The target is a DUF465 domain-containing protein: MKKIDFLDRMYQEYNQLDDRIIKLEKALKTKPLDRREKELLINQKEHMKAYREVLNQRINYTKQKYSDL

The starting binder is a nanobody (VHH): EVQLQASGGGLVQAGGSLRLSCAASGRTDLITPIAWFRQAPGKEREFVTAILLIDGSTSYTDSVKGRFTISRDNAKNTVYLEMNSLKPEDTAVYYCATPRKLYSYIVVDESEYDYWGQGTQVTVSS

Modelled complex:
């Protein structure tokens, strides 16, 4: 079960990252952050979202690649 | 970030057929599973059928087996529910739904589904 195990691990990674992004967004709305802390966390969030986008693309490519075989 | 739109409901006589569509937008290439639920008047919403995007496998509740068929068109990001041999007890509002989490198996518990389409009314007259 090589193909499904690999996709399942990518799904787990995506779900964990998505949860961390949700928690970070909540912190940005609810915590009393100074201007610099807020700027750094916003930048961190942007990088996490970019990683999530690349994971999305890798998942789709993996699904397409194995469906063509 | 995922929007679902169910359509295709209507009024049909018993024994008739309908085809429902669930069009997905947003991050649709990550949606697994996509499920249909239904809610009859005065009843709890119940699982009807689902399809997994990872391998195309399907599951059906017992009362619809052999009569309903779920399918998908990845190019159109659309899931279809072909309903044949309709009975008055199939009368309900039908909803399509998908979880936020990615699953490699079909989930039947409605509490795991986060994104819901607007319902489409199916009425089967006797």
């Amino acid at each position: 079960m090589k193909k499904i195990d690999f996709l399942d691990r990518m799904y787990q990674e995506y779900n964990q990252l998505d949860d961390r992004i949700i928690k970070l967004e909540k912190a940005l709305k609810t915590k009393p952050l100074d201007r610099r802390e807020k700027e750094l966390l916003i930048n961190q969030k942007e990088h996490m979202k970019a990683y999530r986008e690349v994971l999305n693309q890798r998942i789709n490519y993996t699904k397409q690649k194995y469906s063509d075989l | 970030e995922v929007q679902l739109q169910a359509s295709g409901g209507g009024l049909v006589q018993a024994g008739g057929s309908l085809r429902l569509s669930c069009a997905a937008s947003g991050r649709t290439d990550l949606i697994t599973p996509i499920a249909w639920f239904r809610q009859a008047p005065g009843k709890e919403r119940e699982f009807v059928t689902a399809i997994l995007l990872i391998d195309g496998s399907t599951s059906y509740t017992d009362s619809v087996k052999g009569r309903f068929t779920i399918s998908r068109d990845n190019a159109k990001n659309t899931v279809y529910l072909e309903m044949n041999s309709l009975k008055p007890e199939d009368t309900a509002v039908y909803y399509c739904a998908t979880p936020r989490k990615l699953y490699s198996y079909i989930v039947v518990d409605e509490s795991e589904y986060d994104y819901w389409g607007q319902g489409t009314q199916v009425t089967v007259s006797s």

The site lies on the target's helices and includes nonpolar and aromatic residues (I4, L7, Y11, Y14, I22, I59, Y66) and polar or charged ones (D8, N15, D18, R52, N56, N60, K63). The binder starts out meeting it with R27, D29 and L30 in CDR1, I54 in CDR2, and R100, K101, L102 and S104 in CDR3. Positions are numbered sequentially along each chain, without an antibody numbering scheme. All structures and binding outcomes here are computed, and none has been measured.

Trial 1 changes I to L at position 54, and the variant's predicted interaction keeps about the strength of the running best, which is still the starting design. Isoleucine rests against target L7 and Y11, while leucine reaches only L7. The lost contact seems to matter little here, and I54 stays.

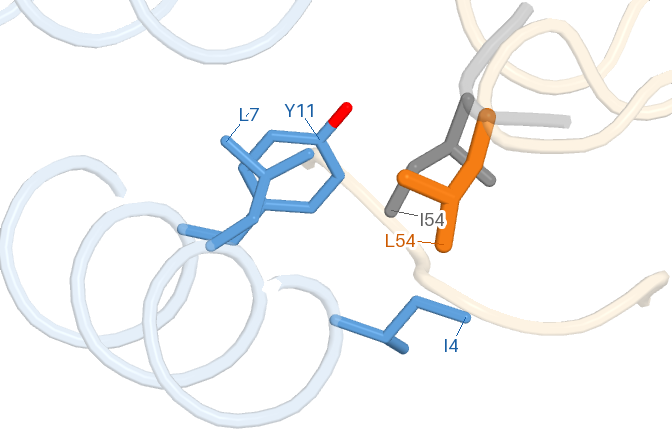
I to L at position 54 near target I4, L7 and Y11, with the old side chain gray, the new one orange and target residues blue. Each close-up shows one of several predicted models, with close polar atoms joined by dashes; a bond that most other predictions lack is treated as absent in the text.

Trial 2 changes L to I at position 30, and predicted affinity is roughly maintained. Leucine lies against target Y14 and N56, and isoleucine keeps only N56. Either nonpolar isomer appears acceptable, but the change is not kept.

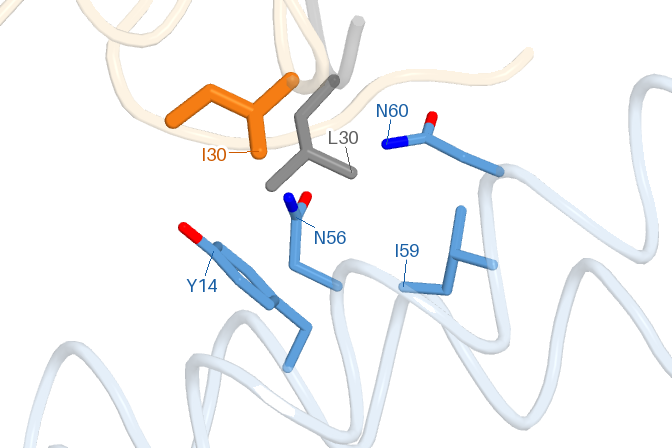
L to I at position 30, with target Y14, N56, I59 and N60.

Trial 3 changes D to S at position 29, yielding a binder predicted to grip more firmly than the running best. The side chain's hydrogen bond moves from target N60 to N56, while contact with N60 and the backbone bond to target K63 persist. Binder S104 also gains contact with target Y11. A short polar group plausibly fits well between the two asparagines, and S29 is carried forward.

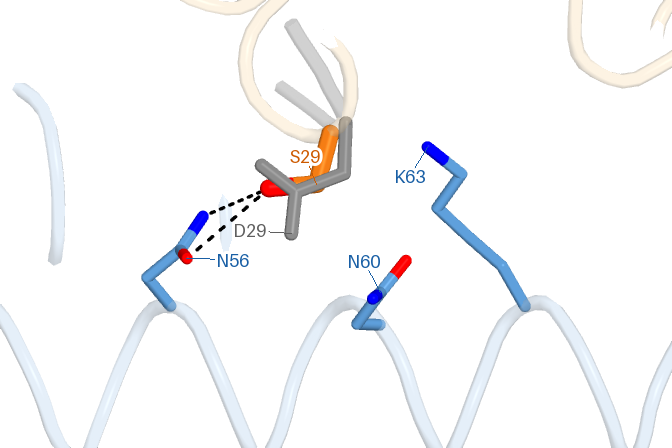
D to S at position 29, with target N56, N60 and K63.

Trial 4 again changes I to L at position 54, now alongside S29, and the binder shows a large loss of predicted affinity. Isoleucine touches target I4 and L7 in this background, whereas the leucine variant has no reliable docked arrangement. The contacts do not explain why a previously neutral change costs so much, and it is dropped.

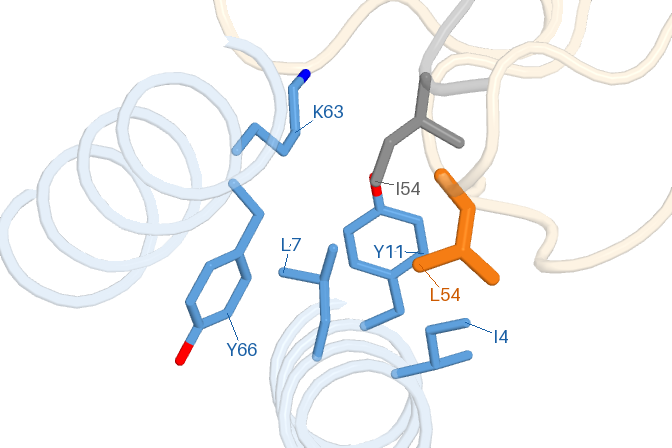
I to L at position 54, with target I4, L7, Y11, K63 and Y66.

Trial 5 changes R to K at position 27, S to D at 29, I to L at 54 and Y to F at 103. Together they push predicted binding upward. K27 gives up the salt bridge that R27 has by now formed with target E53, and D29 hydrogen-bonds to target N60 instead of N56. L54 lies against target K63 and Y66 rather than I4 and L7, and F103, like the tyrosine, only grazes target Y11. No single change can take the credit, and all four enter the running best.

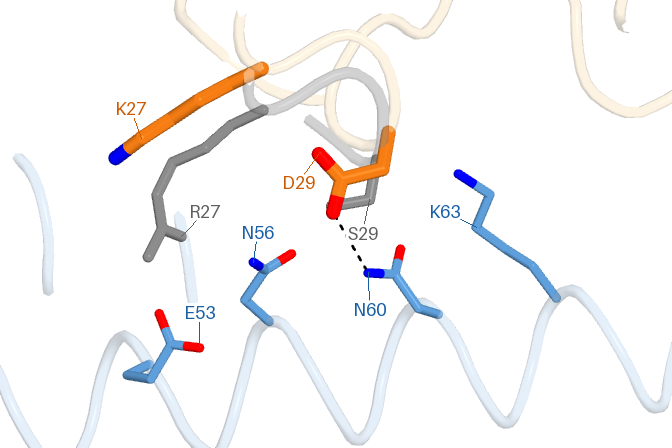
S to D at position 29 and R to K at 27, with target E53, N56, N60 and K63.

Trial 6 changes P to S at position 33, and predicted binding is stronger than for the running best. Neither residue makes lasting contact with the target, but binder K27 gains a hydrogen bond to target N56 and binder L30 reaches target I59. Removing proline's rigid ring may let CDR1 settle more closely. S33 is kept.

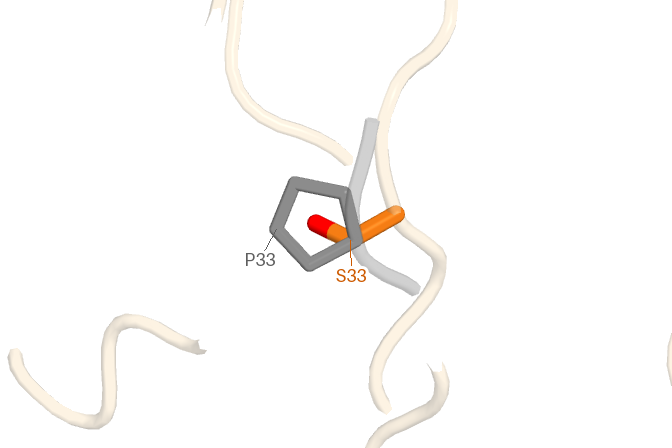
P to S at position 33, with no target residue close enough to be drawn.

Trial 7 changes D to E at position 29, T to D at 32, L to F at 54 and K to D at 101. The predicted interaction loses much of its strength, and no convincing complex emerges. In the running best, D29 bonds to both target N56 and N60, while T32, L54 and K101 touch target Y11, K63 and N15, respectively. Added negative charge near target D8 and D18 could hurt, but the causes cannot be separated. The set is discarded.

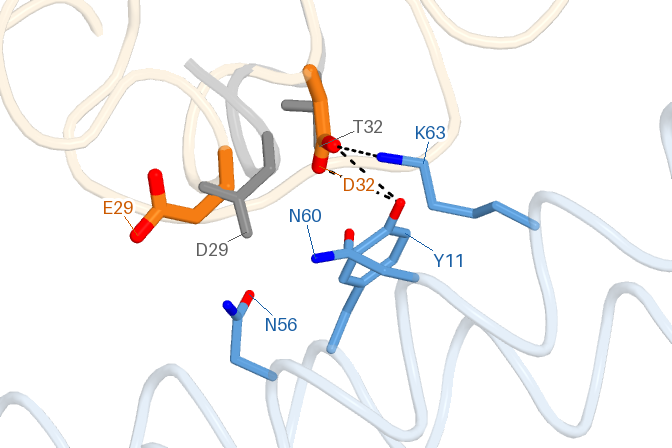
D to E at position 29 and T to D at 32, with target Y11, N56, N60 and K63.

Trial 8 changes L to F at position 102, and predicted affinity decreases sharply. Phenylalanine keeps leucine's contacts with target Y11 and Y14 and its backbone bond to N15, and adds target I59. However, binder K27 loses its bond to target N56, and binder D29 loses its packing against N60 and its backbone bond to K63. The larger ring may push CDR1 out of place, so L102 stays.

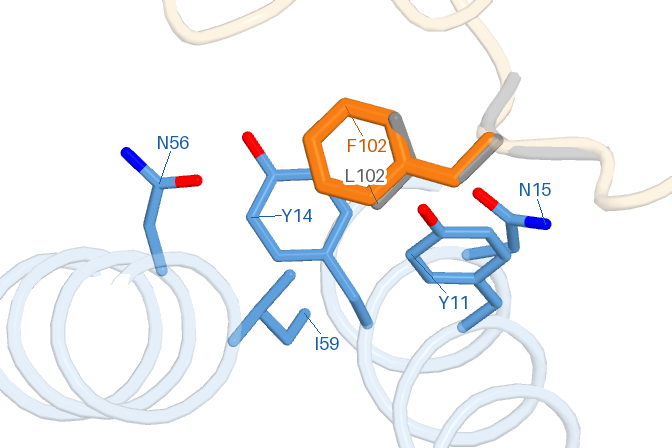
L to F at position 102, with target Y11, Y14, N15, N56 and I59.

Trial 9 changes D to V at position 29, giving a binder expected to grip far less firmly. Valine still touches target N60, but the hydrogen bonds to N56, N60 and K63 vanish, as does binder K27's bond to N56. A nonpolar side chain cannot pair with the asparagine amides, which probably explains the loss. D29 stays.

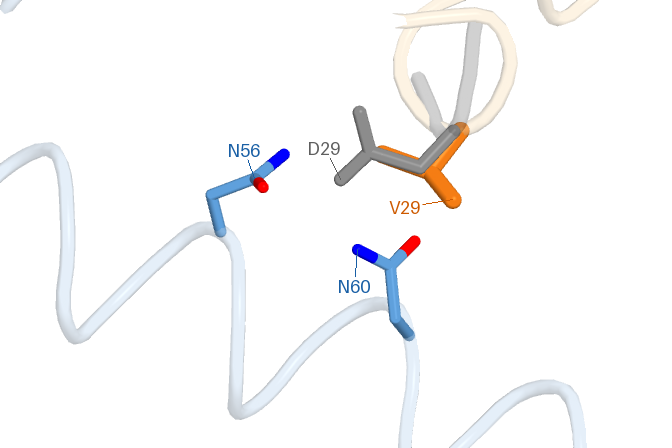
D to V at position 29, with target N56 and N60.

Trial 10 changes D to N at position 29, L to I at 52, L to I at 54 and L to F at 102. Compared with the running best, predicted affinity falls steeply. The variant cannot be placed with confidence, so its contacts are unknown. Binder L52 has no steady contact to lose, but the other three positions all touch the target. F102 is a suspect given trial 8, and nothing is kept.

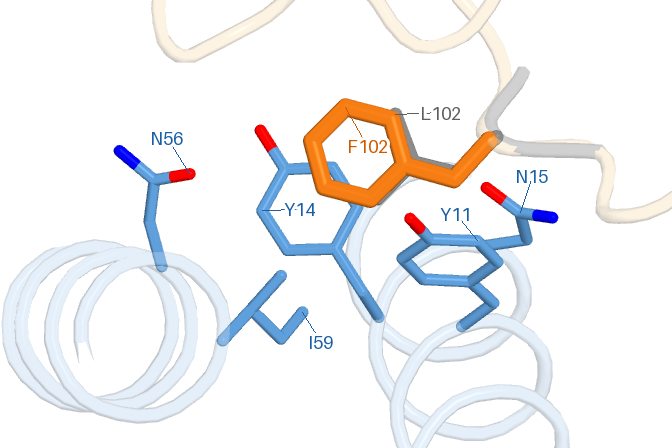
L to F at position 102, with target Y11, Y14, N15, N56 and I59.

Trial 11 changes D to E at position 29, which pushes predicted binding downward. Glutamate keeps contact with target N60 and the backbone bond to K63, but loses both side-chain bonds to the asparagines. Binder K27 and L30 also let go of target N56 and I59, respectively. The charge is unchanged, so the extra length is the likely problem, and D29 stays.

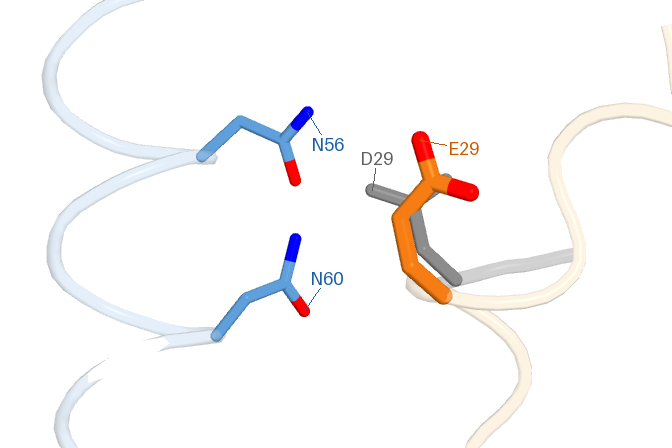
D to E at position 29, with target N56 and N60.

Trial 12 changes L to N at position 30, and modelled binding strength seems lower than for the running best. Asparagine trades leucine's packing against target Y14, N56 and I59 for hydrogen bonds to Y14 and N56, and binder K27 loses its own bond to N56. Since isoleucine is tolerated earlier, this spot appears to prefer nonpolar bulk. L30 stays.

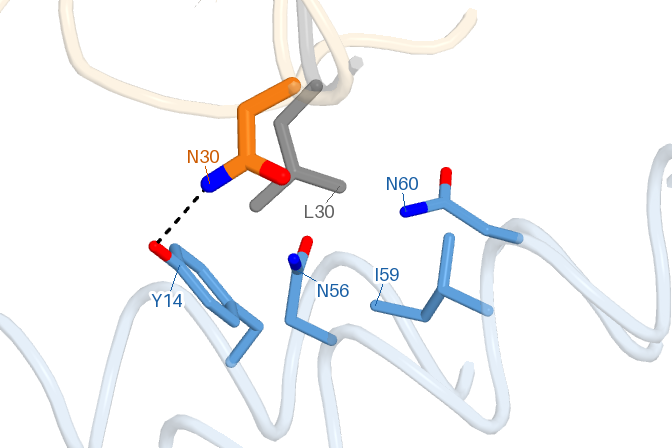
L to N at position 30, with target Y14, N56, I59 and N60.

Trial 13 changes K to T at position 101, and the predicted interaction loses strength. Both residues lie against target N15, and the only contact lost is binder K27's bond to target N56. Lysine's charge may suit the acidic residues along this helix, but the local contacts do not explain the result. K101 stays.

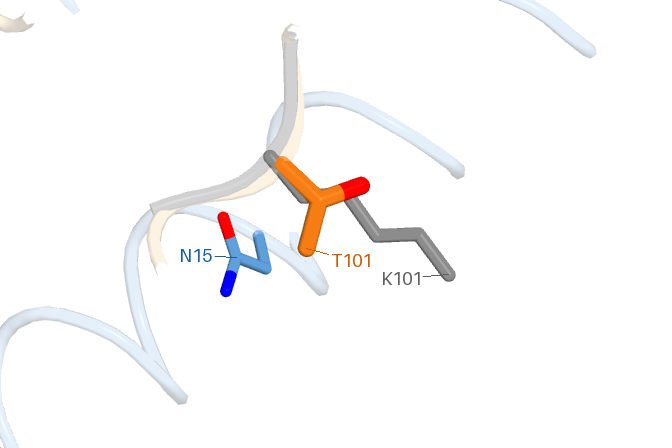
K to T at position 101, with target N15.

Trial 14 changes D to R at position 29, R to K at 100, L to D at 102 and F to M at 103. Predicted affinity decreases greatly, with no dependable binding pose. A long cation replaces D29's short hydrogen-bonding group, R100's salt bridge to target D18 is altered, and a charge replaces the leucine that meets target Y11 and Y14. Any of these could hurt, while F103 has little contact to lose. All four are dropped.

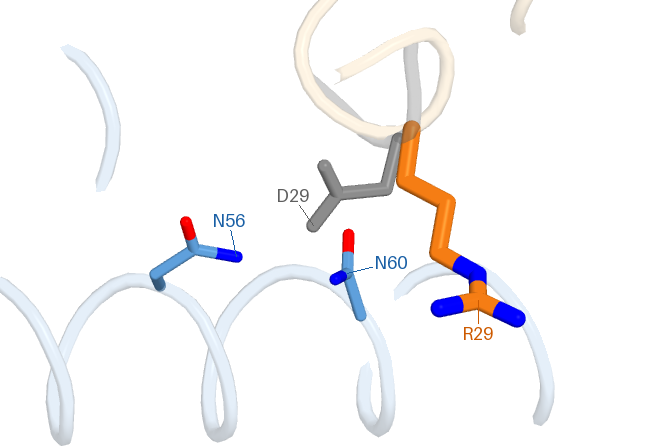
D to R at position 29, laid onto the earlier design's pose, with target N56 and N60.

Trial 15 changes K to R at position 27, L to I at 54, L to F at 102 and S to D at 104, yielding a much looser predicted grip. R27 swaps the bond to target N56 for a salt bridge with E53, and I54 still touches target K63. F102 again reaches target I59 while binder D29 loses N60 and K63, echoing trial 8. D104 replaces serine's hydrogen bond to target D8 with a nearby like charge. Crowding and repulsion may both contribute, and the running best stands.

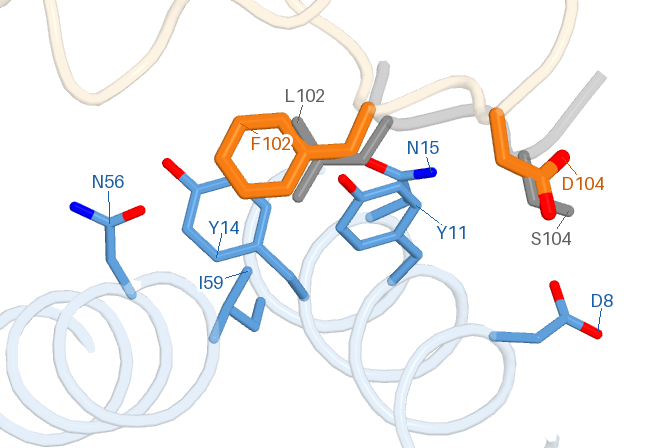
L to F at position 102 and S to D at 104, with target D8, Y11, Y14, N15, N56 and I59.

Trial 16 changes D to N at position 29, L to I at 54, L to I at 102 and S to P at 104. The binder shows a large loss of predicted affinity and finds no clear position on the target. Proline cannot make serine's hydrogen bond to target D8, and it and the differently branched I102 could reshape CDR3 against target Y11 and Y14. No change is isolated, and none is kept.

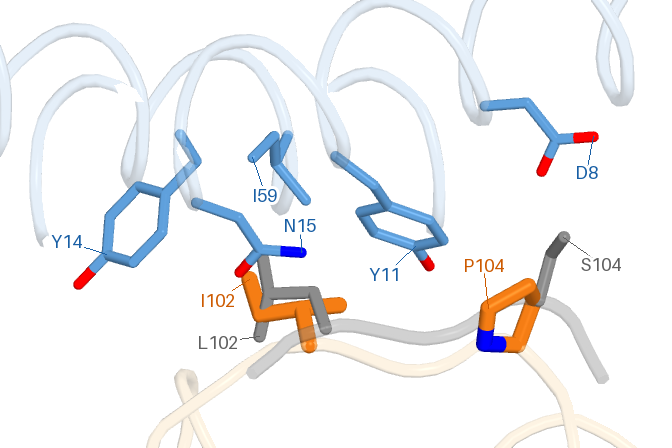
L to I at position 102 and S to P at 104, with target D8, Y11, Y14, N15 and I59.

Trial 17 changes R to W at position 100, which pushes predicted binding far downward and leaves the pose uncertain. Arginine forms a salt bridge with target D18 and leans on I22, despite the like charge of target R52 nearby. Tryptophan is bulky and neutral, so the lost bridge or a poor fit probably outweighs any relief from repulsion. R100 stays.

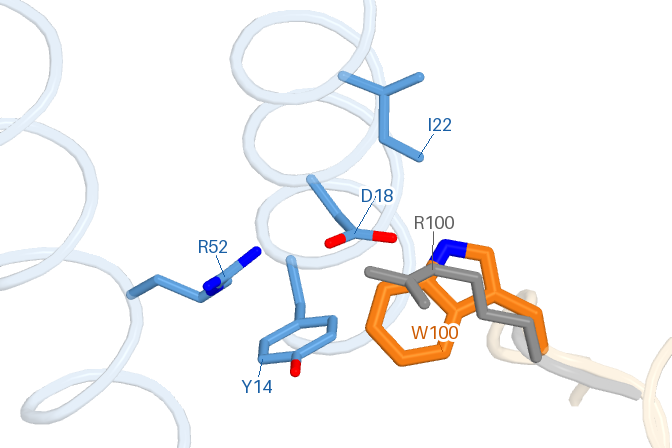
R to W at position 100, laid onto the earlier design's pose, with target Y14, D18, I22 and R52.

Trial 18 changes S to I at position 104, and computed binding strength is higher than for the running best. Isoleucine gives up the hydrogen bond to target D8 but nestles against I4, D8 and Y11. Binder L54 shifts from target K63 to L7 and Y66, while binder D29 and L30 lose their packing against target N60 and I59, respectively. Covering more nonpolar surface seems to outweigh these losses, and I104 is kept.

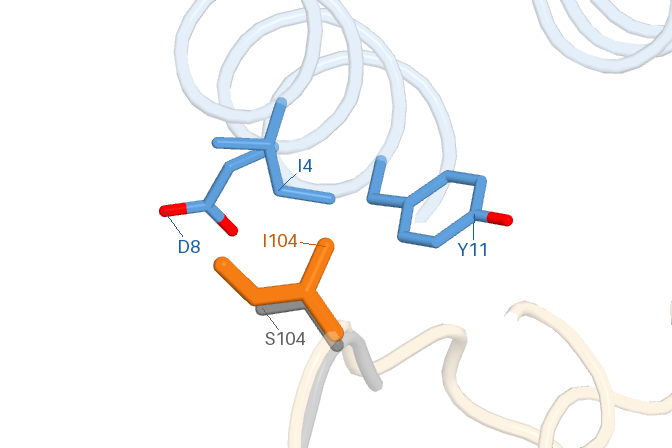
S to I at position 104, with target I4, D8 and Y11.

This design is the overall best, with a confidently modelled interface and far stronger predicted binding than the start. It differs from the start by K27, S33, L54, F103 and I104, and its sequence is: EVQLQASGGGLVQAGGSLRLSCAASGKTDLITSIAWFRQAPGKEREFVTAILLLDGSTSYTDSVKGRFTISRDNAKNTVYLEMNSLKPEDTAVYYCATPRKLFIYIVVDESEYDYWGQGTQVTVSS

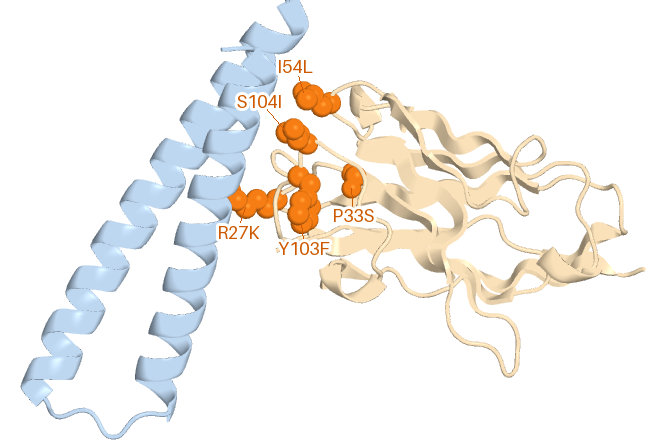
The whole final complex, with the target pale blue, the binder pale orange and side chains that differ from the start as orange spheres.

For this target, the predictions favor medium-sized aliphatic side chains over the nonpolar and aromatic surface: leucine at binder position 102 against target Y11 and Y14, isoleucine at 104 against target I4 and Y11, and leucine or isoleucine at 30 beside target Y14 and N56. Position 54 also carries an aliphatic residue, near target L7 and Y66, but the preferred isomer depends on the rest of the binder.

At the polar parts of the site, they favor a short hydrogen-bonding residue, aspartate or serine, at binder position 29 for target N56 and N60. They also favor arginine at 100 for target D18, lysine at 101 beside target N15, and serine over proline at 33, just outside the interface. K27's bond to target N56 disappears in several variants predicted to be weaker, so it may signal a well-seated CDR1.

The single changes to avoid are valine or glutamate at 29, asparagine at 30, tryptophan at 100, threonine at 101 and phenylalanine at 102. An acid at 104, facing target D8, also looks unfavorable, though it is tried only alongside other changes.